Designing a nanobody against a KaiB domain-containing protein

A glutamate on a helix of the target, a KaiB domain-containing protein, is the most distinctive residue of this site. The starting nanobody meets it with a salt bridge, a hydrogen bond and nonpolar packing all at once. All structures and binding effects here are computational predictions, with no experimental measurements behind them.

The target sequence is: MLGRGRHRSLSPYGHIKLALFVDGGLLSTFVLKQVDDLKEEFDIQDDQLTTYNVRDDIEVAMEYNIIACPTLVRLDVRPPRFLIGELRNRAMVLAFLNINAADGKQG

The starting binder is: QVQLQESGGGLVQPGGSLRLSCAASGSISNFDVMGWYRQTPGNQRELVATINRAGIAVYADSLKGRFTISRENAENTVYLQMNSLKPEDTAIYYCKYVDIGPDPGQYDYWGQGTQVTVSS

In silico complex, binder last:
């Protein structure tokens, strides 16, 4: 893992708001580490990501219809976009991070 | 912030019914979830039921079929219809309001609680 320095206000992802839903299972634990790596690589600040435990944060999990953990959610786009499971597939992670709020050319 | 006003608690015989209501006021979000928790002495608060603005509800498994949650979005009010009450339903019932907003630091608001006592 290559470390990155702090990159305030230089990230193309400064607008992203993320929620990570976990349940304490083994796969959720792996994703917590993967998210730390993702935050470092893409310069995602701590205030851009909130972690929810579906056992404690029932209302939030219900509102976003979280049916599997771990799940990563883009809250800054409508409708919210979901990435379910671990974050192994780099191409899927990049596609998820590059979703545009104007995606689908709404007129 | 959000203020919650609960009502409808009281003393009722086993097999009876009560309807709790909770009205939210203040800085109400368009993106919220409201519900009911209950607490007996010596125990943590436990979920009873919760409901979003679309009317989708979740109930604690042990209460299935006896309690119904509903809400009136225009009045920011949630209701809990409690039927076939049993002595073990005796508890303080707390209204909860959750602001789901994308990045607030504060999501949870609680009422002061209303006592429900089921006793013969």
């Amino acid at each position: 893992m290559l470390g990155r320095g702090r990159h305030r206000s230089l990230s193309p992802y400064g607008h992203i708001k993320l929620a990570l839903f976990v349940d304490g299972g083994l796969l959720s634990t792996f994703v917590l580490k993967q998210v730390d790596d993702l935050k470092e690589e893409f310069d995602i600040q701590d205030d851009q990501l909130t972690t929810y435990n579906v056992r404690d944060d029932i209302e939030v999990a219900m509102e976003y219809n979280i049916i599997a953990c771990p799940t990563l959610v883009r809250l800054d786009v409508r409708p919210p976009r979901f990435l379910i499971g671990e974050l192994r597939n780099r191409a899927m992670v990049l596609a998820f991070l590059n979703i545009n709020a104007a995606d689908g050319k709404q007129g | 912030q959000v203020q919650l006003q609960e009502s409808g608690g009281g003393l009722v015989q086993p097999g009876g019914s009560l309807r709790l209501s909770c009205a939210a006021s203040g800085s109400i979000s368009n993106f919220d979830v409201m519900g009911w928790y209950r607490q007996t002495p010596g125990n943590q608060r436990e979920l009873v039921a919760t409901i979003n603005r679309a009317g989708i509800a979740v109930y604690a498994d042990s209460l299935k079929g006896r309690f119904t949650i509903s809400r009136e979005n225009a009045e920011n009010t949630v209701y809990l219809q409690m039927n076939s009450l049993k002595p073990e339903d005796t508890a303080i019932y707390y209204c909860k309001y959750v602001d789901i907003g994308p990045d607030p630091g504060q999501y949870d608001y609680w009422g002061q609680g209303t006592q429900v006592t089921v006793s013969s």

Numbering runs sequentially along each chain and follows no antibody scheme. The glutamate, target Glu59, pairs with binder Lys96, hydrogen bonds to framework Tyr37 and lies against binder Val33 and Val98. Binder Val33, Thr50 and Val58 cover target Met62, while binder Phe31 and Asn52 meet target Glu63. In CDR3, Ile100 rests on target Val60, Glu63 and Tyr64, and Asp103 forms a salt bridge with target Lys17. Each design is built from and compared with the best so far, called the template.

I56N+P102T+G105R is predicted to be beneficial. Binder position 56 grazes target Met62 before and after. Thr102 now brushes target Leu75 and Arg78, and Arg105 brushes target Asp47, Thr50 and Tyr52, where their predecessors have no steady contact. Binder Pro104 gains a backbone hydrogen bond to target Tyr52, and binder Asn52 settles against target Met62. CDR3 may be better seated, though no single change can take the credit. This design becomes the template.

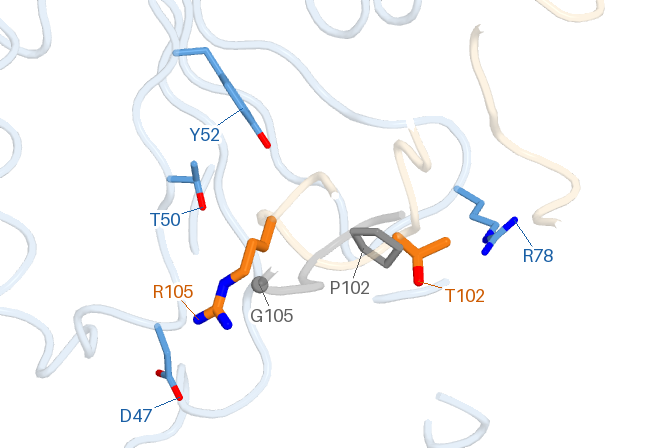
G105R and P102T near target Asp47, Thr50, Tyr52 and Arg78, with old side chains gray, new ones orange and target residues blue. Here and below, any dashes link polar atoms that lie close in one sampled model; only those that persist from model to model count as bonds in the text.

D103I is predicted to be strongly deleterious. In the template, binder Asp103 only skims target Leu75, yet with isoleucine the binder cannot be placed reliably. So light a contact does not explain the loss; a branched side chain may distort the loop.

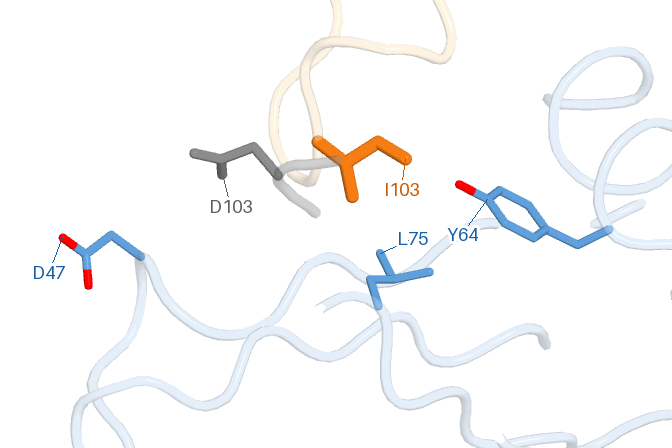
D103I near target Asp47, Tyr64 and Leu75.

For P104E, the predicted effect is negative. Binder Pro104 lies against target Lys17 and Thr50 and makes backbone hydrogen bonds to Thr50 and Tyr52. Glutamate keeps only a faint touch on Thr50. Binder Ile100 gains contact with target Glu59, but binder Asp108 comes near the like charge of target Asp57. Proline's ring probably holds the backbone in a shape that suits the target strand.

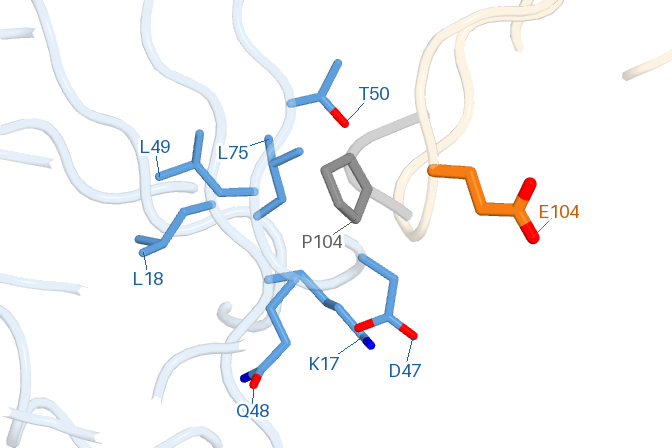
P104E near target Lys17, Leu49 and Thr50.

P104Q+Q106L is predicted to bind much worse, with no dependable binding geometry. Besides the proline, it replaces binder Gln106, which rests on target Tyr52 and Val60. The two effects cannot be separated.

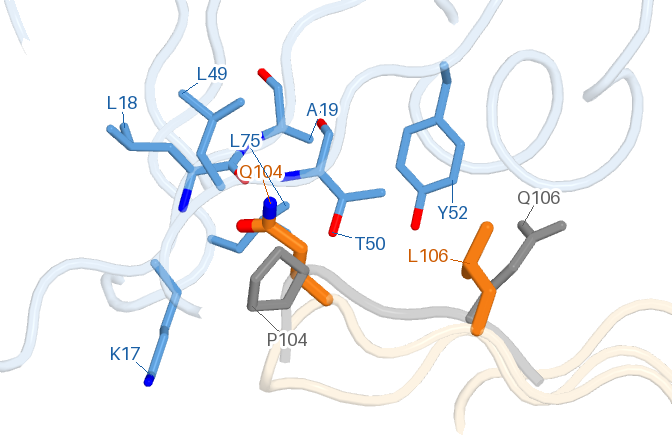
P104Q and Q106L near target Lys17, Thr50 and Tyr52.

N52R+P104A has a strongly negative predicted effect and leaves the binder's placement uncertain. In the template, Asn52 of CDR2 touches target Met62 and hydrogen bonds to Glu63. Arginine could complement that acid but may be too long, and losing the proline could also account for the result.

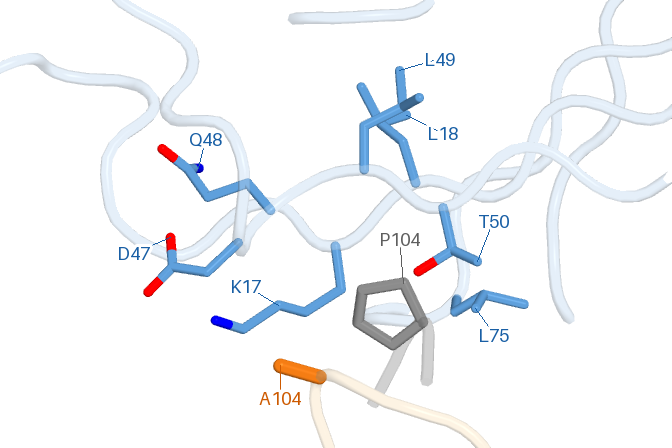
P104A near target Lys17, Leu49 and Thr50.

F31Y+T102P is predicted to be deleterious. Binder Phe31 sits against target Glu63 and Tyr64, whereas tyrosine only grazes target Arg78. The restored binder Pro102 lightly touches target Lys17, Leu75 and Arg78, much as threonine does the latter two. Lost packing on the helix is a plausible cause.

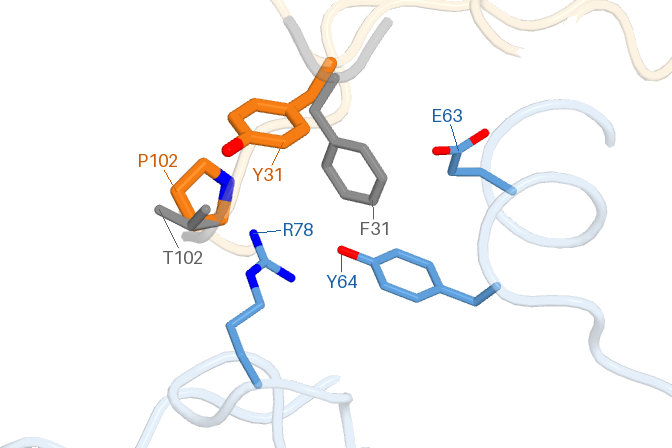
F31Y and T102P near target Glu63, Tyr64 and Arg78.

With I51V+P104D, predicted binding is much worse, and no convincing complex emerges. Binder Ile51 hardly reaches target Met62, so suspicion falls on exchanging the well-seated proline for an acid again, although this design does not isolate it.

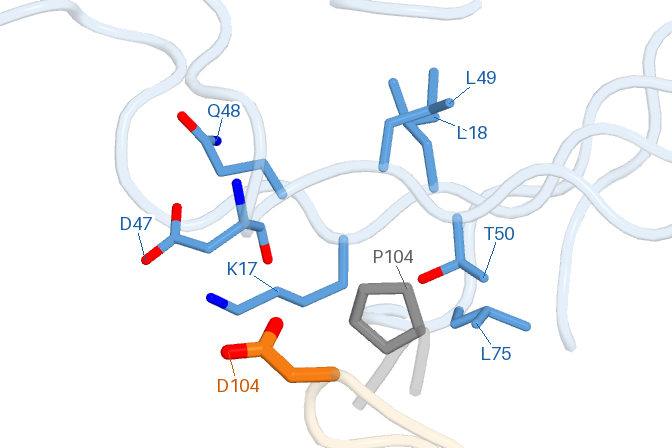
P104D near target Lys17, Asp47 and Thr50.

T102Y+P104W is predicted to be strongly deleterious. Large aromatics replace a threonine at the fringe of the interface and the proline on the target strand, and the binder finds no reliable position. The loop may lack room for them.

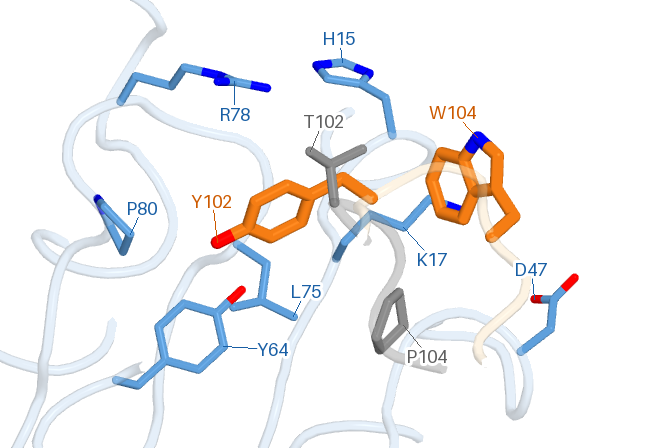
T102Y and P104W near target Lys17, Leu75 and Arg78.

The predicted effect of N56T+G101N is negative. Binder position 56 still skims target Met62, but Asn101 loses glycine's light touch on target Tyr64, and binder Pro104 loses its backbone bond to target Tyr52. Glycine may permit a turn that positions the rest of CDR3.

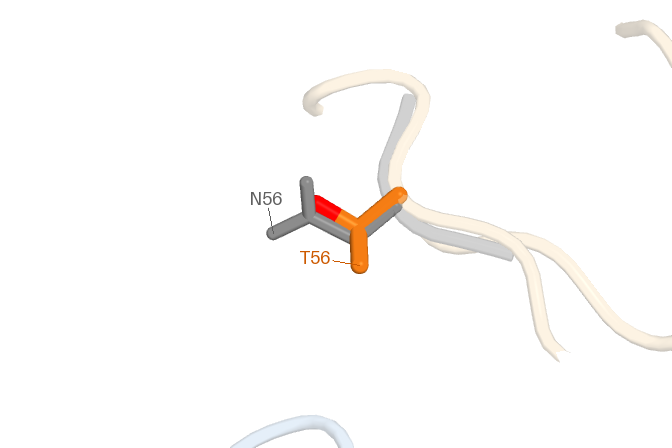
N56T, with no target residue close enough to be drawn.

T50M+I51L+N52S is predicted to bind much worse. All three original CDR2 residues touch target Met62, Ile51 only faintly, and Asn52 also bonds to target Glu63. The new complex is too uncertain to read, but methionine may crowd this patch while serine falls short of the acid.

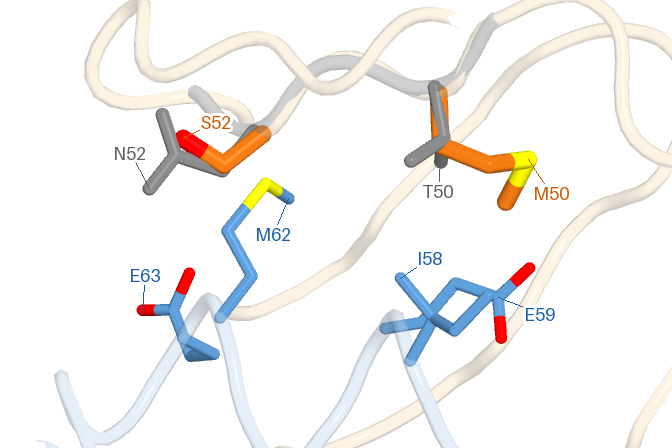
T50M and N52S near target Glu59, Met62 and Glu63.

For F31I+D103G, the predicted effect is positive. Binder Ile31 keeps the packing on target Glu63 and gives up that on Tyr64, while binder Gly103 brushes target Lys17 as well as Leu75. These contacts hardly explain the gain. Glycine may let the loop bend in a way that isoleucine at 103 resists, but either change could be responsible. Both pass into the template.

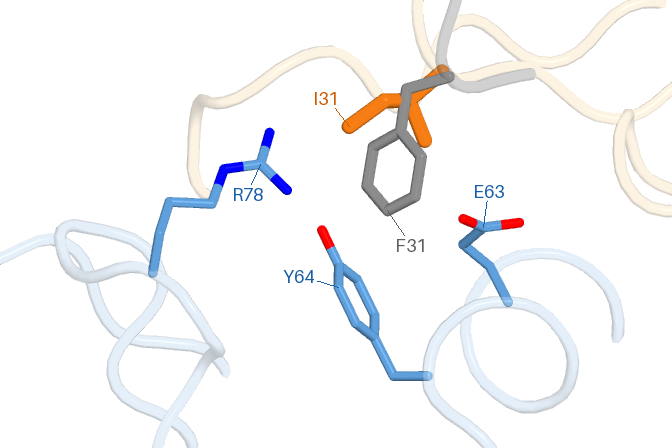
F31I near target Glu63, Tyr64 and Arg78.

N52R+I100Y+P104H is predicted to be strongly deleterious, with no trustworthy placement. It disturbs three binder contacts at once: Asn52 on target Met62 and Glu63, Ile100 on the same helix, and Pro104, which now lies against target Lys17, Gln48 and Leu49 while keeping its backbone bonds. Any of them could matter.

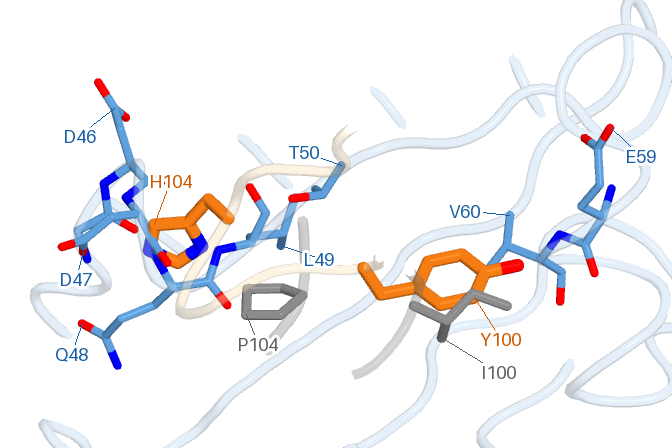
P104H and I100Y near target Gln48, Leu49, Thr50 and Val60.

Q106A is predicted to bind better. Binder Ala106 keeps both the backbone hydrogen bond and the packing with target Tyr52, giving up only target Val60, and binder Thr102 gains a hydrogen bond to target Lys17. The long side chain appears dispensable, and trimming it may let the loop settle. The template now carries this change too.

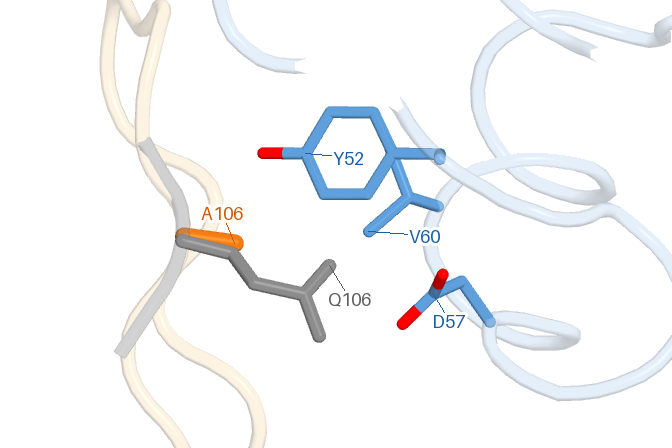
Q106A near target Tyr52, Asp57 and Val60.

I51H+V98L has a strongly negative predicted effect, and the bound arrangement is unresolved. Binder Val98 sits against target Glu59, where a longer leucine might crowd the polar contacts. Binder Ile51 scarcely meets the target, but histidine there might upset the nanobody's own packing.

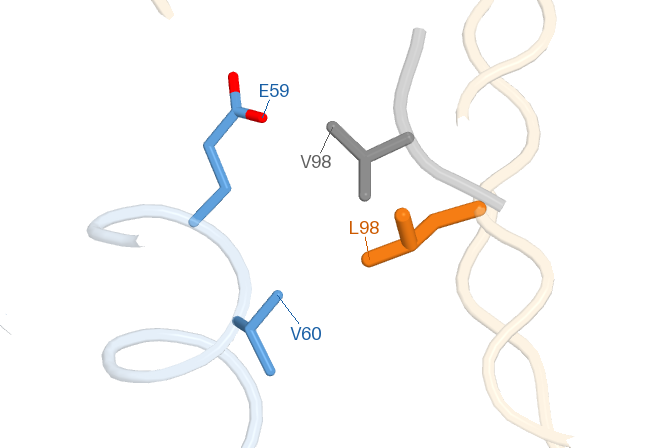
V98L near target Glu59 and Val60.

D32S+I51L+P104I is predicted to bind worse. Binder Ser32 loses a faint contact with target Glu63, and Leu51 still grazes target Met62. Binder Ile104 lies against target Lys17 and Asp47, keeping the backbone bond to Thr50 but not to Tyr52. Binder Thr102 loses its bond to target Lys17, and binder Arg105 trades its backbone bond to target Thr50 for packing. Nonpolar bulk seems an incomplete substitute for proline's shape.

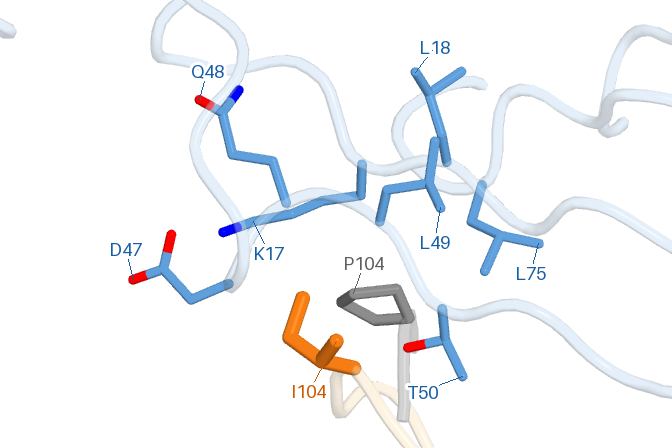
P104I near target Lys17, Asp47 and Thr50.

K96P+I100K is predicted to be strongly deleterious and yields no credible complex. It removes the salt bridge to target Glu59 and puts a charge where isoleucine covers target Val60, Glu63 and Tyr64. Proline may also distort the base of CDR3.

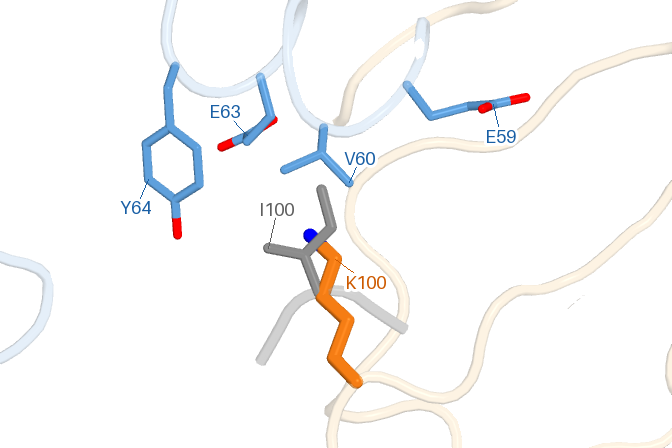
I100K near target Val60, Glu63 and Tyr64.

With G101L+R105K, the predicted effect is strongly negative, and the binder's position is in doubt. Binder Arg105 bonds to target Thr50 through the backbone, which lysine could in principle preserve. Replacing the glycine beside target Tyr64 is therefore the likelier cause, though it is not tested alone.

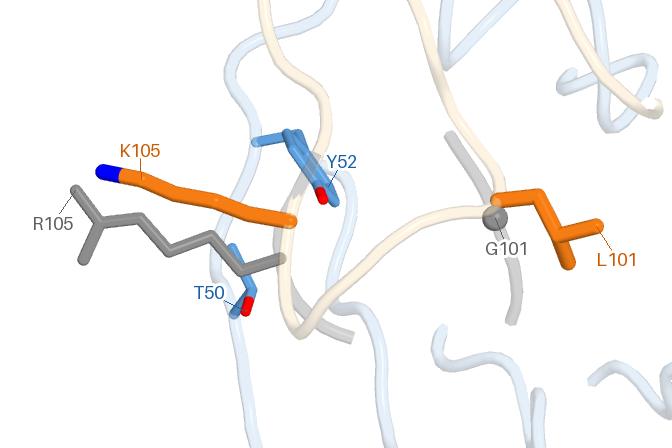
R105K and G101L, with target Thr50 and Tyr52.

V33H is predicted to bind much worse. Val33 of CDR1 fits against target Glu59 and Met62, and with histidine no reliable arrangement appears. A larger, more polar ring probably does not fit this space.

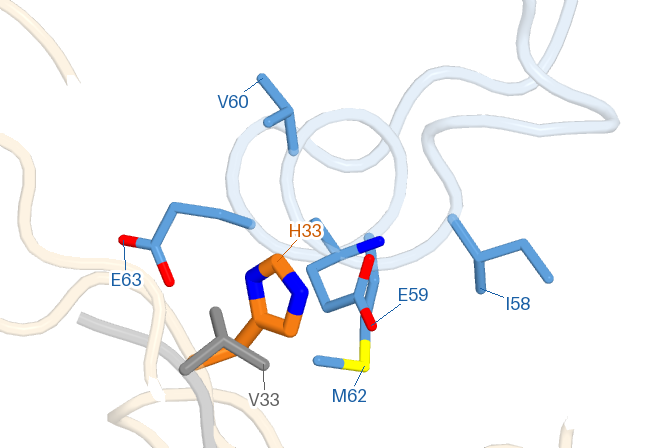
V33H near target Glu59, Met62 and Glu63.

The best design is F31I+I56N+P102T+D103G+G105R+Q106A. It is predicted to bind much better than the starting nanobody, and its interface is modelled with confidence.

Its sequence is: QVQLQESGGGLVQPGGSLRLSCAASGSISNIDVMGWYRQTPGNQRELVATINRAGNAVYADSLKGRFTISRENAENTVYLQMNSLKPEDTAIYYCKYVDIGTGPRAYDYWGQGTQVTVSS

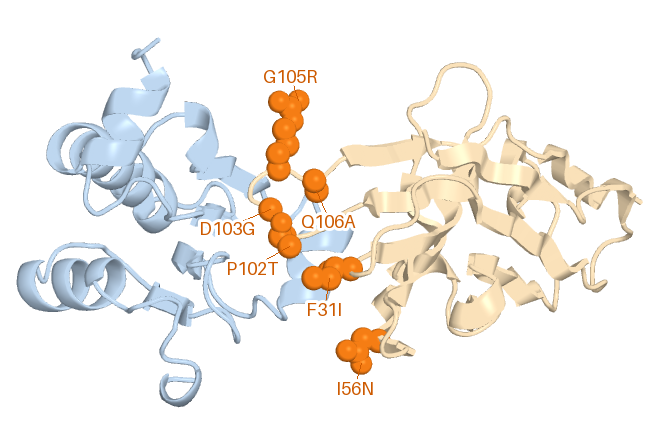
The whole final complex, with the target pale blue, the binder pale orange and side chains that differ from the start as orange spheres.

The predictions favor a binder that holds both the target's helix and its neighboring strand. At the helix, target Glu59 is served by the positive charge of binder Lys96 and the hydroxyl of Tyr37, and target Glu63 by the amide of binder Asn52. Compact binder side chains at Val33, Thr50, Val58 and Val98 supply packing, along with the aliphatic Ile31, Leu47 and Ile100. Added bulk near the helix is disfavored, most clearly at position 33, since the other changes there come only in combinations.

Along the strand, the predictions favor loop shape over large side chains. Binder residues 104 to 106 make backbone hydrogen bonds to target Thr50 and Tyr52, with proline preferred at 104 and a small alanine at 106, while binder Thr102 bonds to target Lys17 from between two glycines. The changes to avoid are replacing Pro104, putting isoleucine at 103 and, less certainly, giving up Gly101.